# Mutating a nanobody against a PilT domain protein

The target is the PilT protein domain protein from Methanomicrobia.

Target sequence: MILLDTSCLIDFFRGSPEAYSCIKGRSYAVTAISCHEILAGVKRTKAKREEEFFRDFFKEVIVLEYTIEAAEESSSVSASLAALGKPVNALDILIAGTAISEGIRDIHISQFKGSGLKNCIHF

Starting nanobody, numbered sequentially along its chain: EVQLVESGGGLVQPGGSLRLSCAASGFTISYYWMSWVRQAPGKGLEWVSYIAPLSGGTNYADSVKGRFTISRDNSKNTLYLQMNSLRAEDTASYYCAREAFLTLNFVVWGQGTLVTVSS

Structure prediction before any mutation:
């Protein structure tokens, strides 16, 4: 199972070949944090068809909760990055903590960059 | 009932053009990944093109890139494939397919339409 961050999920629904090839034929999950980011965006732009689409999508896919266990993991990630002086988007840290707490090894997070198409990360 | 019906195939000379149609019923095509897939005589399935839900980002196999264009008309619930500069190797049965919402596997197929490119 692969966990998708918000930007990967957006790229996927925009038809990105890289996102599509990474996801196709695999089980995947998203986080409630990504649900928040996407739904806030479509509500802000008043995109009613897109809001209806994503509400139906989020009912069908595995949506992982942000738990106290995820908070333990994301807080450790946040502290480590602060110590290194490497700022990361706060919501992306919460997504990473959720992935770690669930024991998910196959994570597509854009902030863990490799060169080219090497953004799928195993923990 | 979910159904896909292809049309527009036929015999065409090399360098010619055809437009394939896929009429969908029982679901809204703009909410699904939709693809064209082809099968040449005696060969396996070859993916040709997809169109993404909503905004409709597209992608193509290298063998057809620049010659084929996927599109849809949401008011008619119909998928299209415009095929230009046709070659003999494009001879195949062409299928439209809906991908499964959760797995991205091709789970709904049309009956197919035959395209023959021959001089």
């Amino acid at each position: 199972m692969i966990l998708l961050d918000t930007s990967c999920l957006i790229d996927f629904f925009r038809g990105s070949p890289e996102a599509y090839s990474c996801i196709k034929g695999r089980s995947y999950a998203v986080t409630a944090i990504s649900c928040h980011e996407i739904l806030a965006g479509v509500k802000r732009t008043k995109a009613k068809r897109e809001e209806e689409f994503f509400r139906d999508f989020f009912k069908e896919v595995i949506v992982l909760e942000y738990t106290i266990e995820a908070a333990e993991e994301s807080s450790s990630v946040s502290a480590s990055l602060a110590a290194l002086g490497k700022p990361v988007n706060a919501l992306d840290i919460l997504i990473a903590g959720t992935a770690i707490s669930e024991g998910i090894r196959d994570i597509h997070i854009s902030q863990f960059k490799g060169s080219g198409l090497k953004n799928c990360i195993h923990f | 009932e979910v159904q896909l019906v292809e049309s527009g195939g036929g015999l065409v000379q090399p360098g010619g053009s055809l437009r394939l149609s896929c009429a969908a019923s029982g679901f809204t095509i703009s909410y699904y990944w939709m693809s064209w897939v082809r099968q040449a005589p005696g060969k396996g399935l070859e993916w040709v093109s997809y169109i993404a839900p909503l905004s409709g980002g597209t992608n193509y196999a290298d063998s057809v890139k620049g010659r084929f264009t996927i599109s849809r008309d949401n008011s008619k619930n119909t998928l299209y494939l415009q095929m230009n500069s046709l070659r003999a190797e494009d001879t195949a049965s062409y299928y439209c397919a809906r991908e499964a919402f959760l797995t991205l596997n091709f789970v709904v197929w049309g009956q197919g339409t035959l395209v023959t490119v021959s001089s």

All structures and binding changes described here are computed predictions, not laboratory measurements.

## The aromatic surface around target Phe53 and Tyr20

Binder Phe101 rests against target Phe53, Phe57 and Glu60. Is the mutant with leucine in place of Phe101 expected to keep, gain or lose binding?

Result: It is likely to gain binding, and becomes the parent sequence, the base for further mutation. Leu101 packs only against target Phe53, so a smaller hydrophobic side chain may simply fit this helix more comfortably.

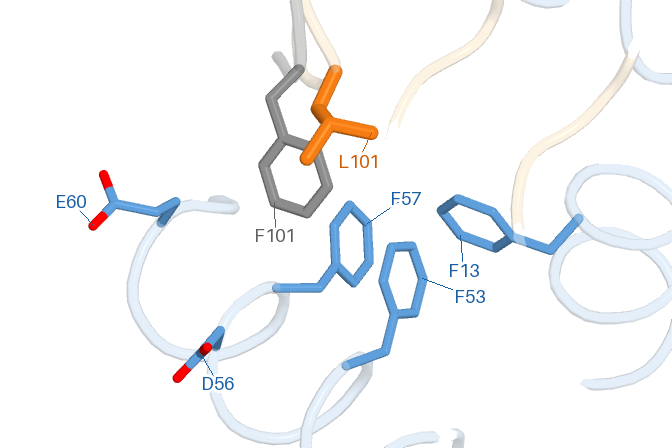
Leucine (orange) in place of Phe101 (gray), with target Phe53, Phe57 and Glu60 (blue). Throughout, dashed lines are the polar contacts of just the one model drawn; the text follows the consensus of the predictions, so the two can differ.

Binder Tyr50 lies against target Gly15 and Tyr20 and hydrogen-bonds to the Gly15 backbone. How should isoleucine in place of Tyr50 compare with the parent sequence?

Result: Binding is likely much impaired, and the mutation is dropped. The mutant cannot be placed reliably on the target, plausibly because isoleucine lacks tyrosine's reach and hydroxyl group.

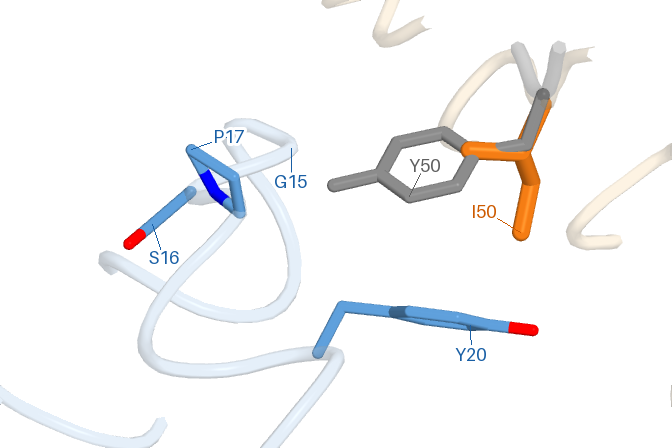
Isoleucine in place of Tyr50, with target Gly15 and Tyr20.

Binder Ser30 has no steady contact, Trp33 meets target Phe12, Gly15 and Tyr20, and binder Thr103 shares a backbone hydrogen bond with target Gly25. What happens to engagement with aspartate in place of Ser30, phenylalanine in place of Trp33 and asparagine in place of Thr103?

Result: Engagement is probably stronger, and all three mutations enter the parent sequence. Asp30 forms a salt bridge with target Arg49, Phe33 stays against target Phe12 and Tyr20, and Asn103 keeps the backbone bond. The new charge pair may help, but no mutation can be credited alone.

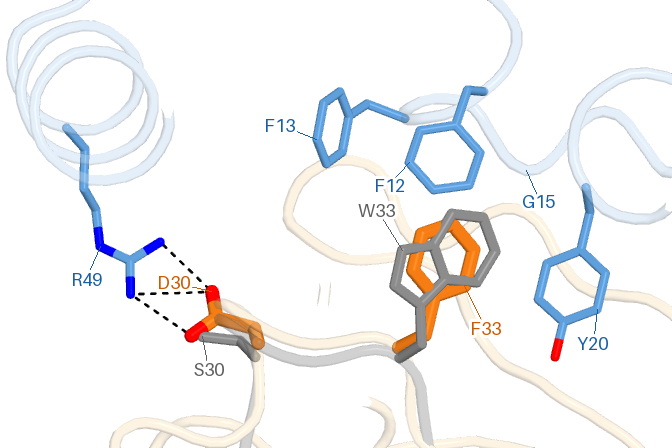
Phenylalanine in place of Trp33 and aspartate in place of Ser30, with target Phe12, Tyr20 and Arg49.

Binder Glu99 touches and hydrogen-bonds to target Tyr20 and forms a salt bridge with target Lys24. Would phenylalanine in place of Glu99 keep, gain or lose binding?

Result: A large loss is likely, and the parent sequence stands. No dependable complex emerges. Phenylalanine can supply neither the hydrogen bond nor the negative charge, which may explain the loss.

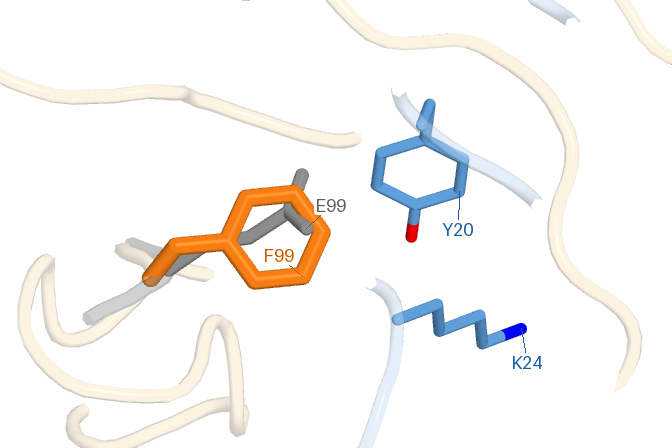
Phenylalanine in place of Glu99, with target Tyr20 and Lys24.

Binder Leu101 contacts target Phe53, and its backbone now hydrogen-bonds to target Tyr28. What is expected of glutamate in place of Leu101, relative to the parent sequence?

Result: Binding is likely impaired, so leucine stays. Glu101 keeps the backbone bond but loses the packing against target Phe53. A charged group presumably suits this aromatic patch less well than leucine does.

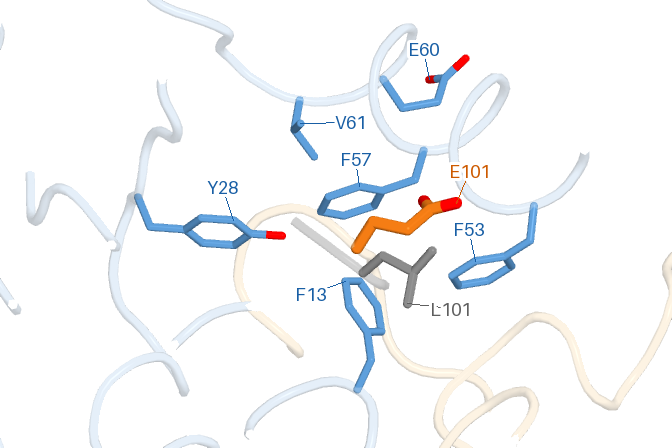
Glutamate in place of Leu101, with target Tyr28, Phe53 and Glu60.

Binder Phe33 sits against target Phe12 and Tyr20. How would glutamate in place of Phe33 affect engagement?

Result: Engagement is probably far weaker, and the mutant is discarded. Its position on the target is uncertain, but burying a carboxylate against aromatic rings is likely to be costly.

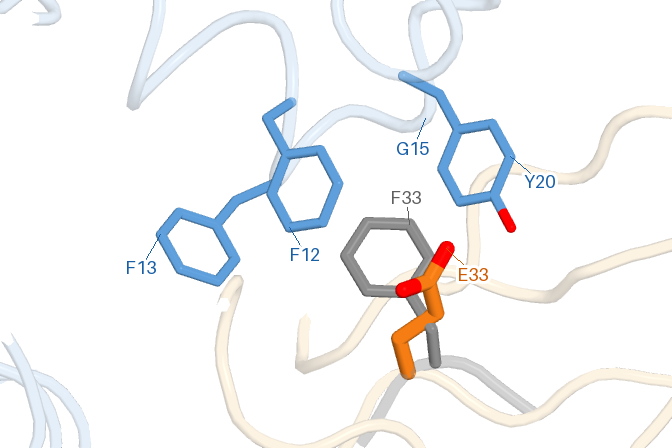
Glutamate in place of Phe33, with target Phe12 and Tyr20.

## The target stretch from Arg14 to Tyr20

Binder Gly57 only grazes target Arg14 and Gly15. Should aspartate in place of Gly57 keep, gain or lose binding?

Result: It is likely to lose a great deal, so glycine stays. Asp57 leans on target Arg14 without forming a salt bridge. That contact does not explain the loss; perhaps the binder loop needs glycine's small size or flexibility.

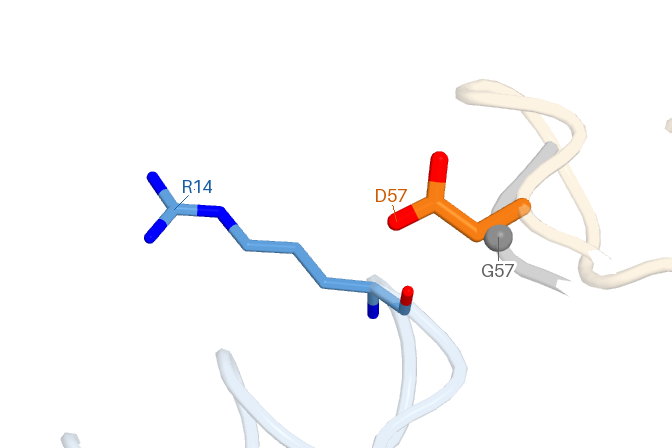
Aspartate in place of Gly57, with target Arg14.

Binder Tyr50 engages target Gly15 and Tyr20, binder Asn59 rests on target Pro17, and binder Asn105 skims target Lys24 and Gly25. How should alanine in place of Tyr50, tyrosine in place of Asn59 and aspartate in place of Asn105 together compare with the parent sequence?

Result: Binding is likely severely impaired, with no credible bound arrangement, and none is kept. Losing Tyr50 is a reasonable suspect given the isoleucine mutant, though the other mutations may contribute.

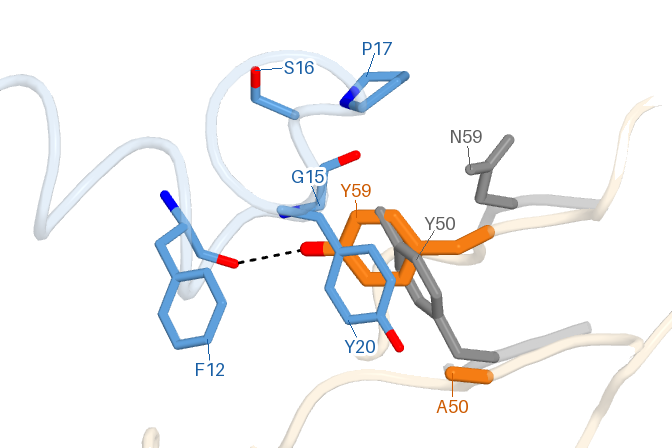
Tyrosine in place of Asn59 and alanine in place of Tyr50, with target Gly15, Pro17 and Tyr20.

Binder Phe33 contacts target Phe12 and Tyr20, binder Ser35 brushes that tyrosine, and binder Asn103 bonds to the backbone of target Gly25. What follows for engagement from leucine in place of Phe33, aspartate in place of Ser35 and threonine in place of Asn103?

Result: Engagement is probably much weaker, and the parent sequence stands. The mutated positions keep their contacts, while binder Pro53 leaves target Phe53 and binder Ser55 gains a hydrogen bond to the backbone of target Phe13. These shifts do not single out a cause.

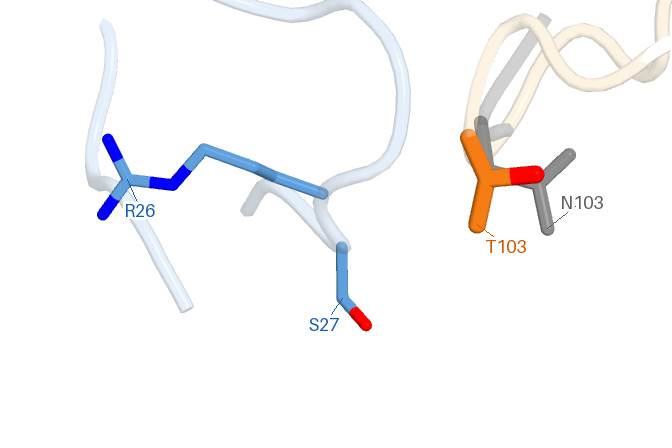
Threonine in place of Asn103, with target Arg26 and Ser27.

Binder Ser35 scarcely reaches target Tyr20. Is tyrosine in place of Ser35 expected to keep, gain or lose binding?

Result: A large loss is likely, so serine stays. Tyr35 packs against and hydrogen-bonds to target Tyr20, but binder Glu99 loses its packing there. Binder Asn103 and Leu104 also lose their backbone bonds to target Gly25 and Lys24, suggesting that the bulky ring displaces the binder's CDR3 loop.

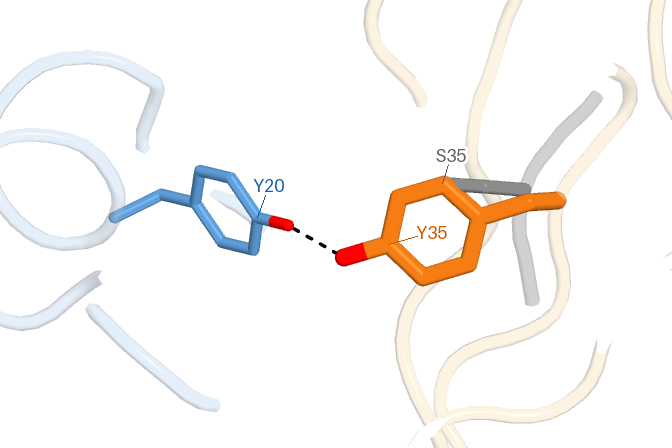
Tyrosine in place of Ser35, with target Tyr20.

## The rim of the interface

Binder Phe106 makes glancing contact with target Lys24. How should tyrosine in place of Phe106 compare with the parent sequence?

Result: Binding is likely comparable, and the mutation is not adopted. Tyr106 touches the lysine just as lightly, its hydroxyl apparently finding no partner on the target.

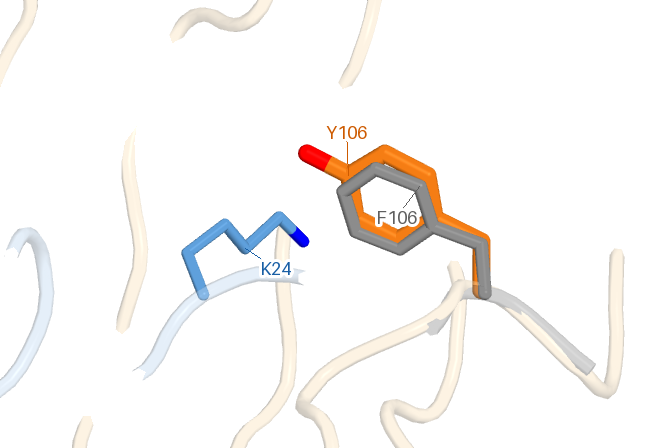
Tyrosine in place of Phe106, with target Lys24.

Binder Ser55 lightly touches target Phe13 and Arg14. What would phenylalanine in place of Ser55 do to engagement?

Result: There is probably no change, and serine stays. Phe55 settles against target Glu50, but a ring lying on a charged side chain may offer little.

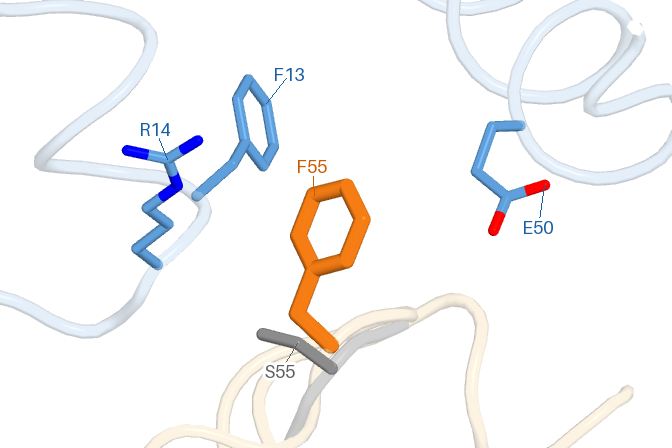
Phenylalanine in place of Ser55, with target Phe13, Arg14 and Glu50.

Binder Leu102 lies against target Glu60 and Val61. Would tyrosine in place of Leu102 keep, gain or lose binding?

Result: It is likely to keep binding, and the parent sequence is unchanged. Tyr102 only brushes target Arg26, Tyr28, Glu60 and Val61, which suggests that close packing here is not essential.

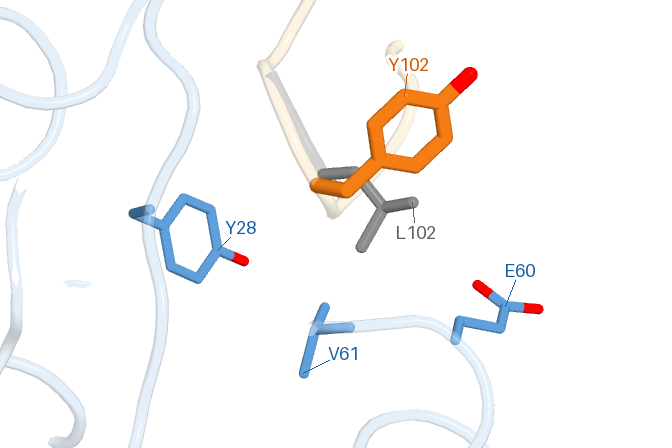
Tyrosine in place of Leu102, with target Tyr28, Glu60 and Val61.

## In and around the binder's CDR2 and CDR3 loops

Binder Ser35 grazes target Tyr20, binder Glu99 bonds to target Tyr20 and Lys24, and binder Asn105 skims target Lys24 and Gly25. Relative to the parent sequence, what is expected of glycine in place of Ser35, methionine in place of Glu99 and arginine in place of Asn105?

Result: Binding is likely much impaired, and none is kept. Met99 touches target Tyr20 without glutamate's polar bonds, while Gly35 and Arg105 make no steady contact. Binder Phe33 shifts from target Tyr20 to Phe13, binder Leu101 leaves target Phe53, and the backbone bond to target Gly25 disappears. This fits a need for Glu99 without isolating it.

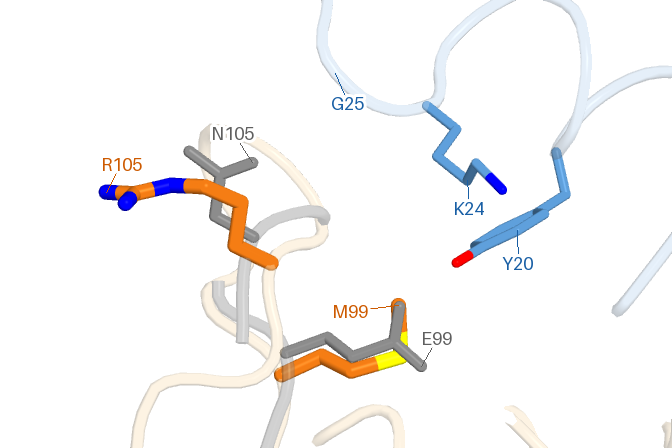
Methionine in place of Glu99 and arginine in place of Asn105, with target Tyr20, Lys24 and Gly25.

Binder Ala52 brushes target Phe13, Arg14 and Gly15, and binder Asn59 meets target Pro17. Binder Leu104 nestles among target Phe12, Tyr20, Ile23 and Lys24, its backbone hydrogen-bonding to that lysine. How would tyrosine in place of Ala52, methionine in place of Asn59 and tryptophan in place of Leu104 affect engagement?

Result: Engagement is probably far weaker, and the mutant is dropped. With no trustworthy complex to inspect, crowding by the larger side chains is only a guess.

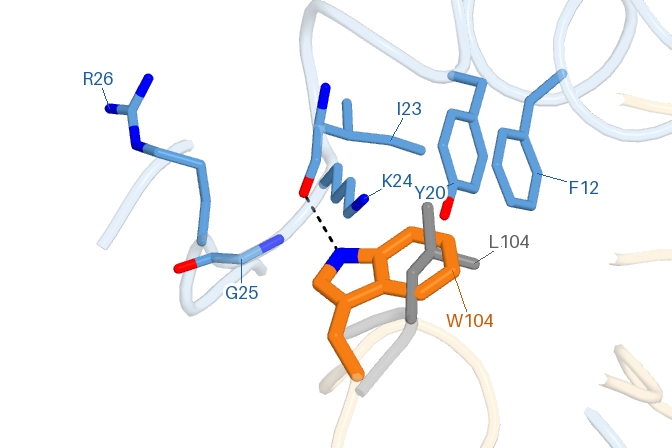
Tryptophan in place of Leu104, with target Phe12, Tyr20, Ile23 and Lys24.

Binder Ser35 grazes target Tyr20, binder Ala52 skims target Phe13 to Gly15, and binder Leu54 presses against target Glu50, Phe53 and Phe54. Should a mutant with glycine in place of Ser35, proline in place of Ala52 and methionine in place of Leu54 keep, gain or lose binding?

Result: A large loss is likely, and the parent sequence stands. Gly35 loses contact, Pro52 remains peripheral, and Met54 trades target Phe54 for Arg49. Binder Tyr50 stops packing against target Gly15, although binder Phe33 reaches target Phe13 and binder Gly57 and Asn59 gain hydrogen bonds to the target backbone. The new contacts apparently fail to compensate, and the responsible mutation is unclear.

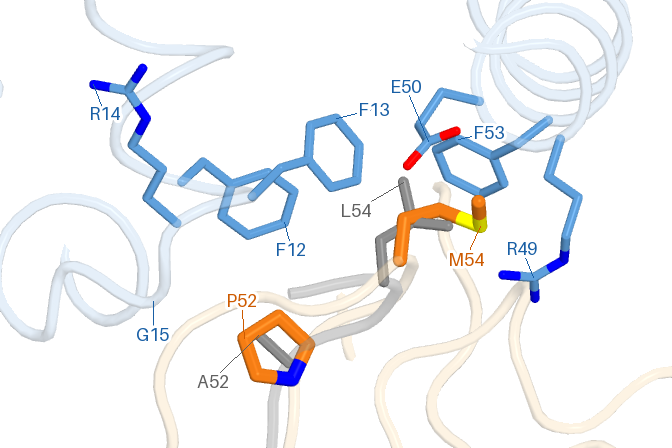
Methionine in place of Leu54 and proline in place of Ala52, with target Phe13, Arg49, Glu50 and Phe53.

Binder Ala100 has no lasting contact with the target. How should serine in place of Ala100 compare with the parent sequence?

Result: Binding is likely improved, and the mutation is kept. Ser100 has no lasting contact either, so contacts do not explain the gain. An effect on the shape of CDR3 is possible.

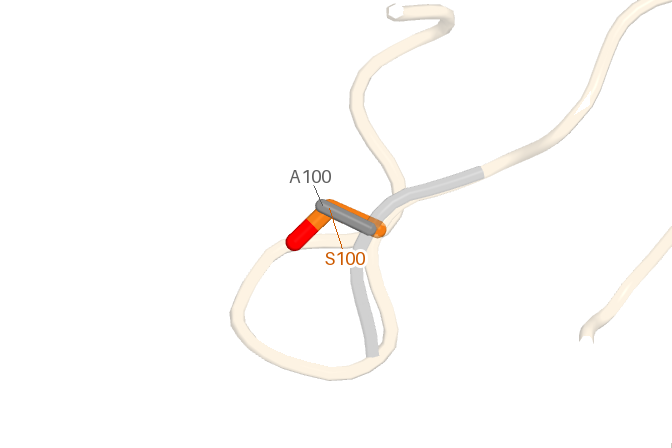
Serine in place of Ala100, with no target residue close enough to be drawn.

## The whole interface

The best design carries Asp30, Phe33, Ser100, Leu101 and Asn103, and is predicted to bind far better than the starting nanobody.

Its sequence: EVQLVESGGGLVQPGGSLRLSCAASGFTIDYYFMSWVRQAPGKGLEWVSYIAPLSGGTNYADSVKGRFTISRDNSKNTLYLQMNSLRAEDTASYYCARESLLNLNFVVWGQGTLVTVSS

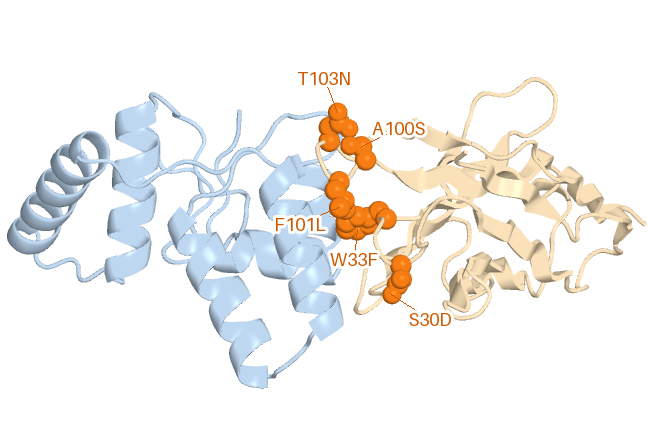
The final complex, with the target pale blue, the binder pale orange and the side chains that differ from the start as orange spheres.

What does this target want from a binder? Around target Tyr20, the predictions favor an aromatic ring at binder position 33, a tyrosine at 50 that reaches the backbone of target Gly15, and a glutamate at 99 that pairs with target Tyr20 and Lys24. Binder Leu104 adds hydrophobic packing nearby, while the backbone at binder positions 103 and 104 holds target Gly25 and Lys24.

Around target Phe53, they favor hydrophobic cover from binder Tyr31, Pro53, Leu54 and Leu101, with leucine preferred to phenylalanine or glutamate at 101. Binder Asp30 complements target Arg49, though its separate benefit is untested. Serine is favored over alanine at binder position 100, and positions 55, 102 and 106 tolerate the aromatic replacements tried.

The predictions argue against replacing binder Tyr50 or Glu99, placing acidic side chains at 33, 57 or 101, and adding bulk at 35, where a new contact comes at the expense of those CDR3 already makes.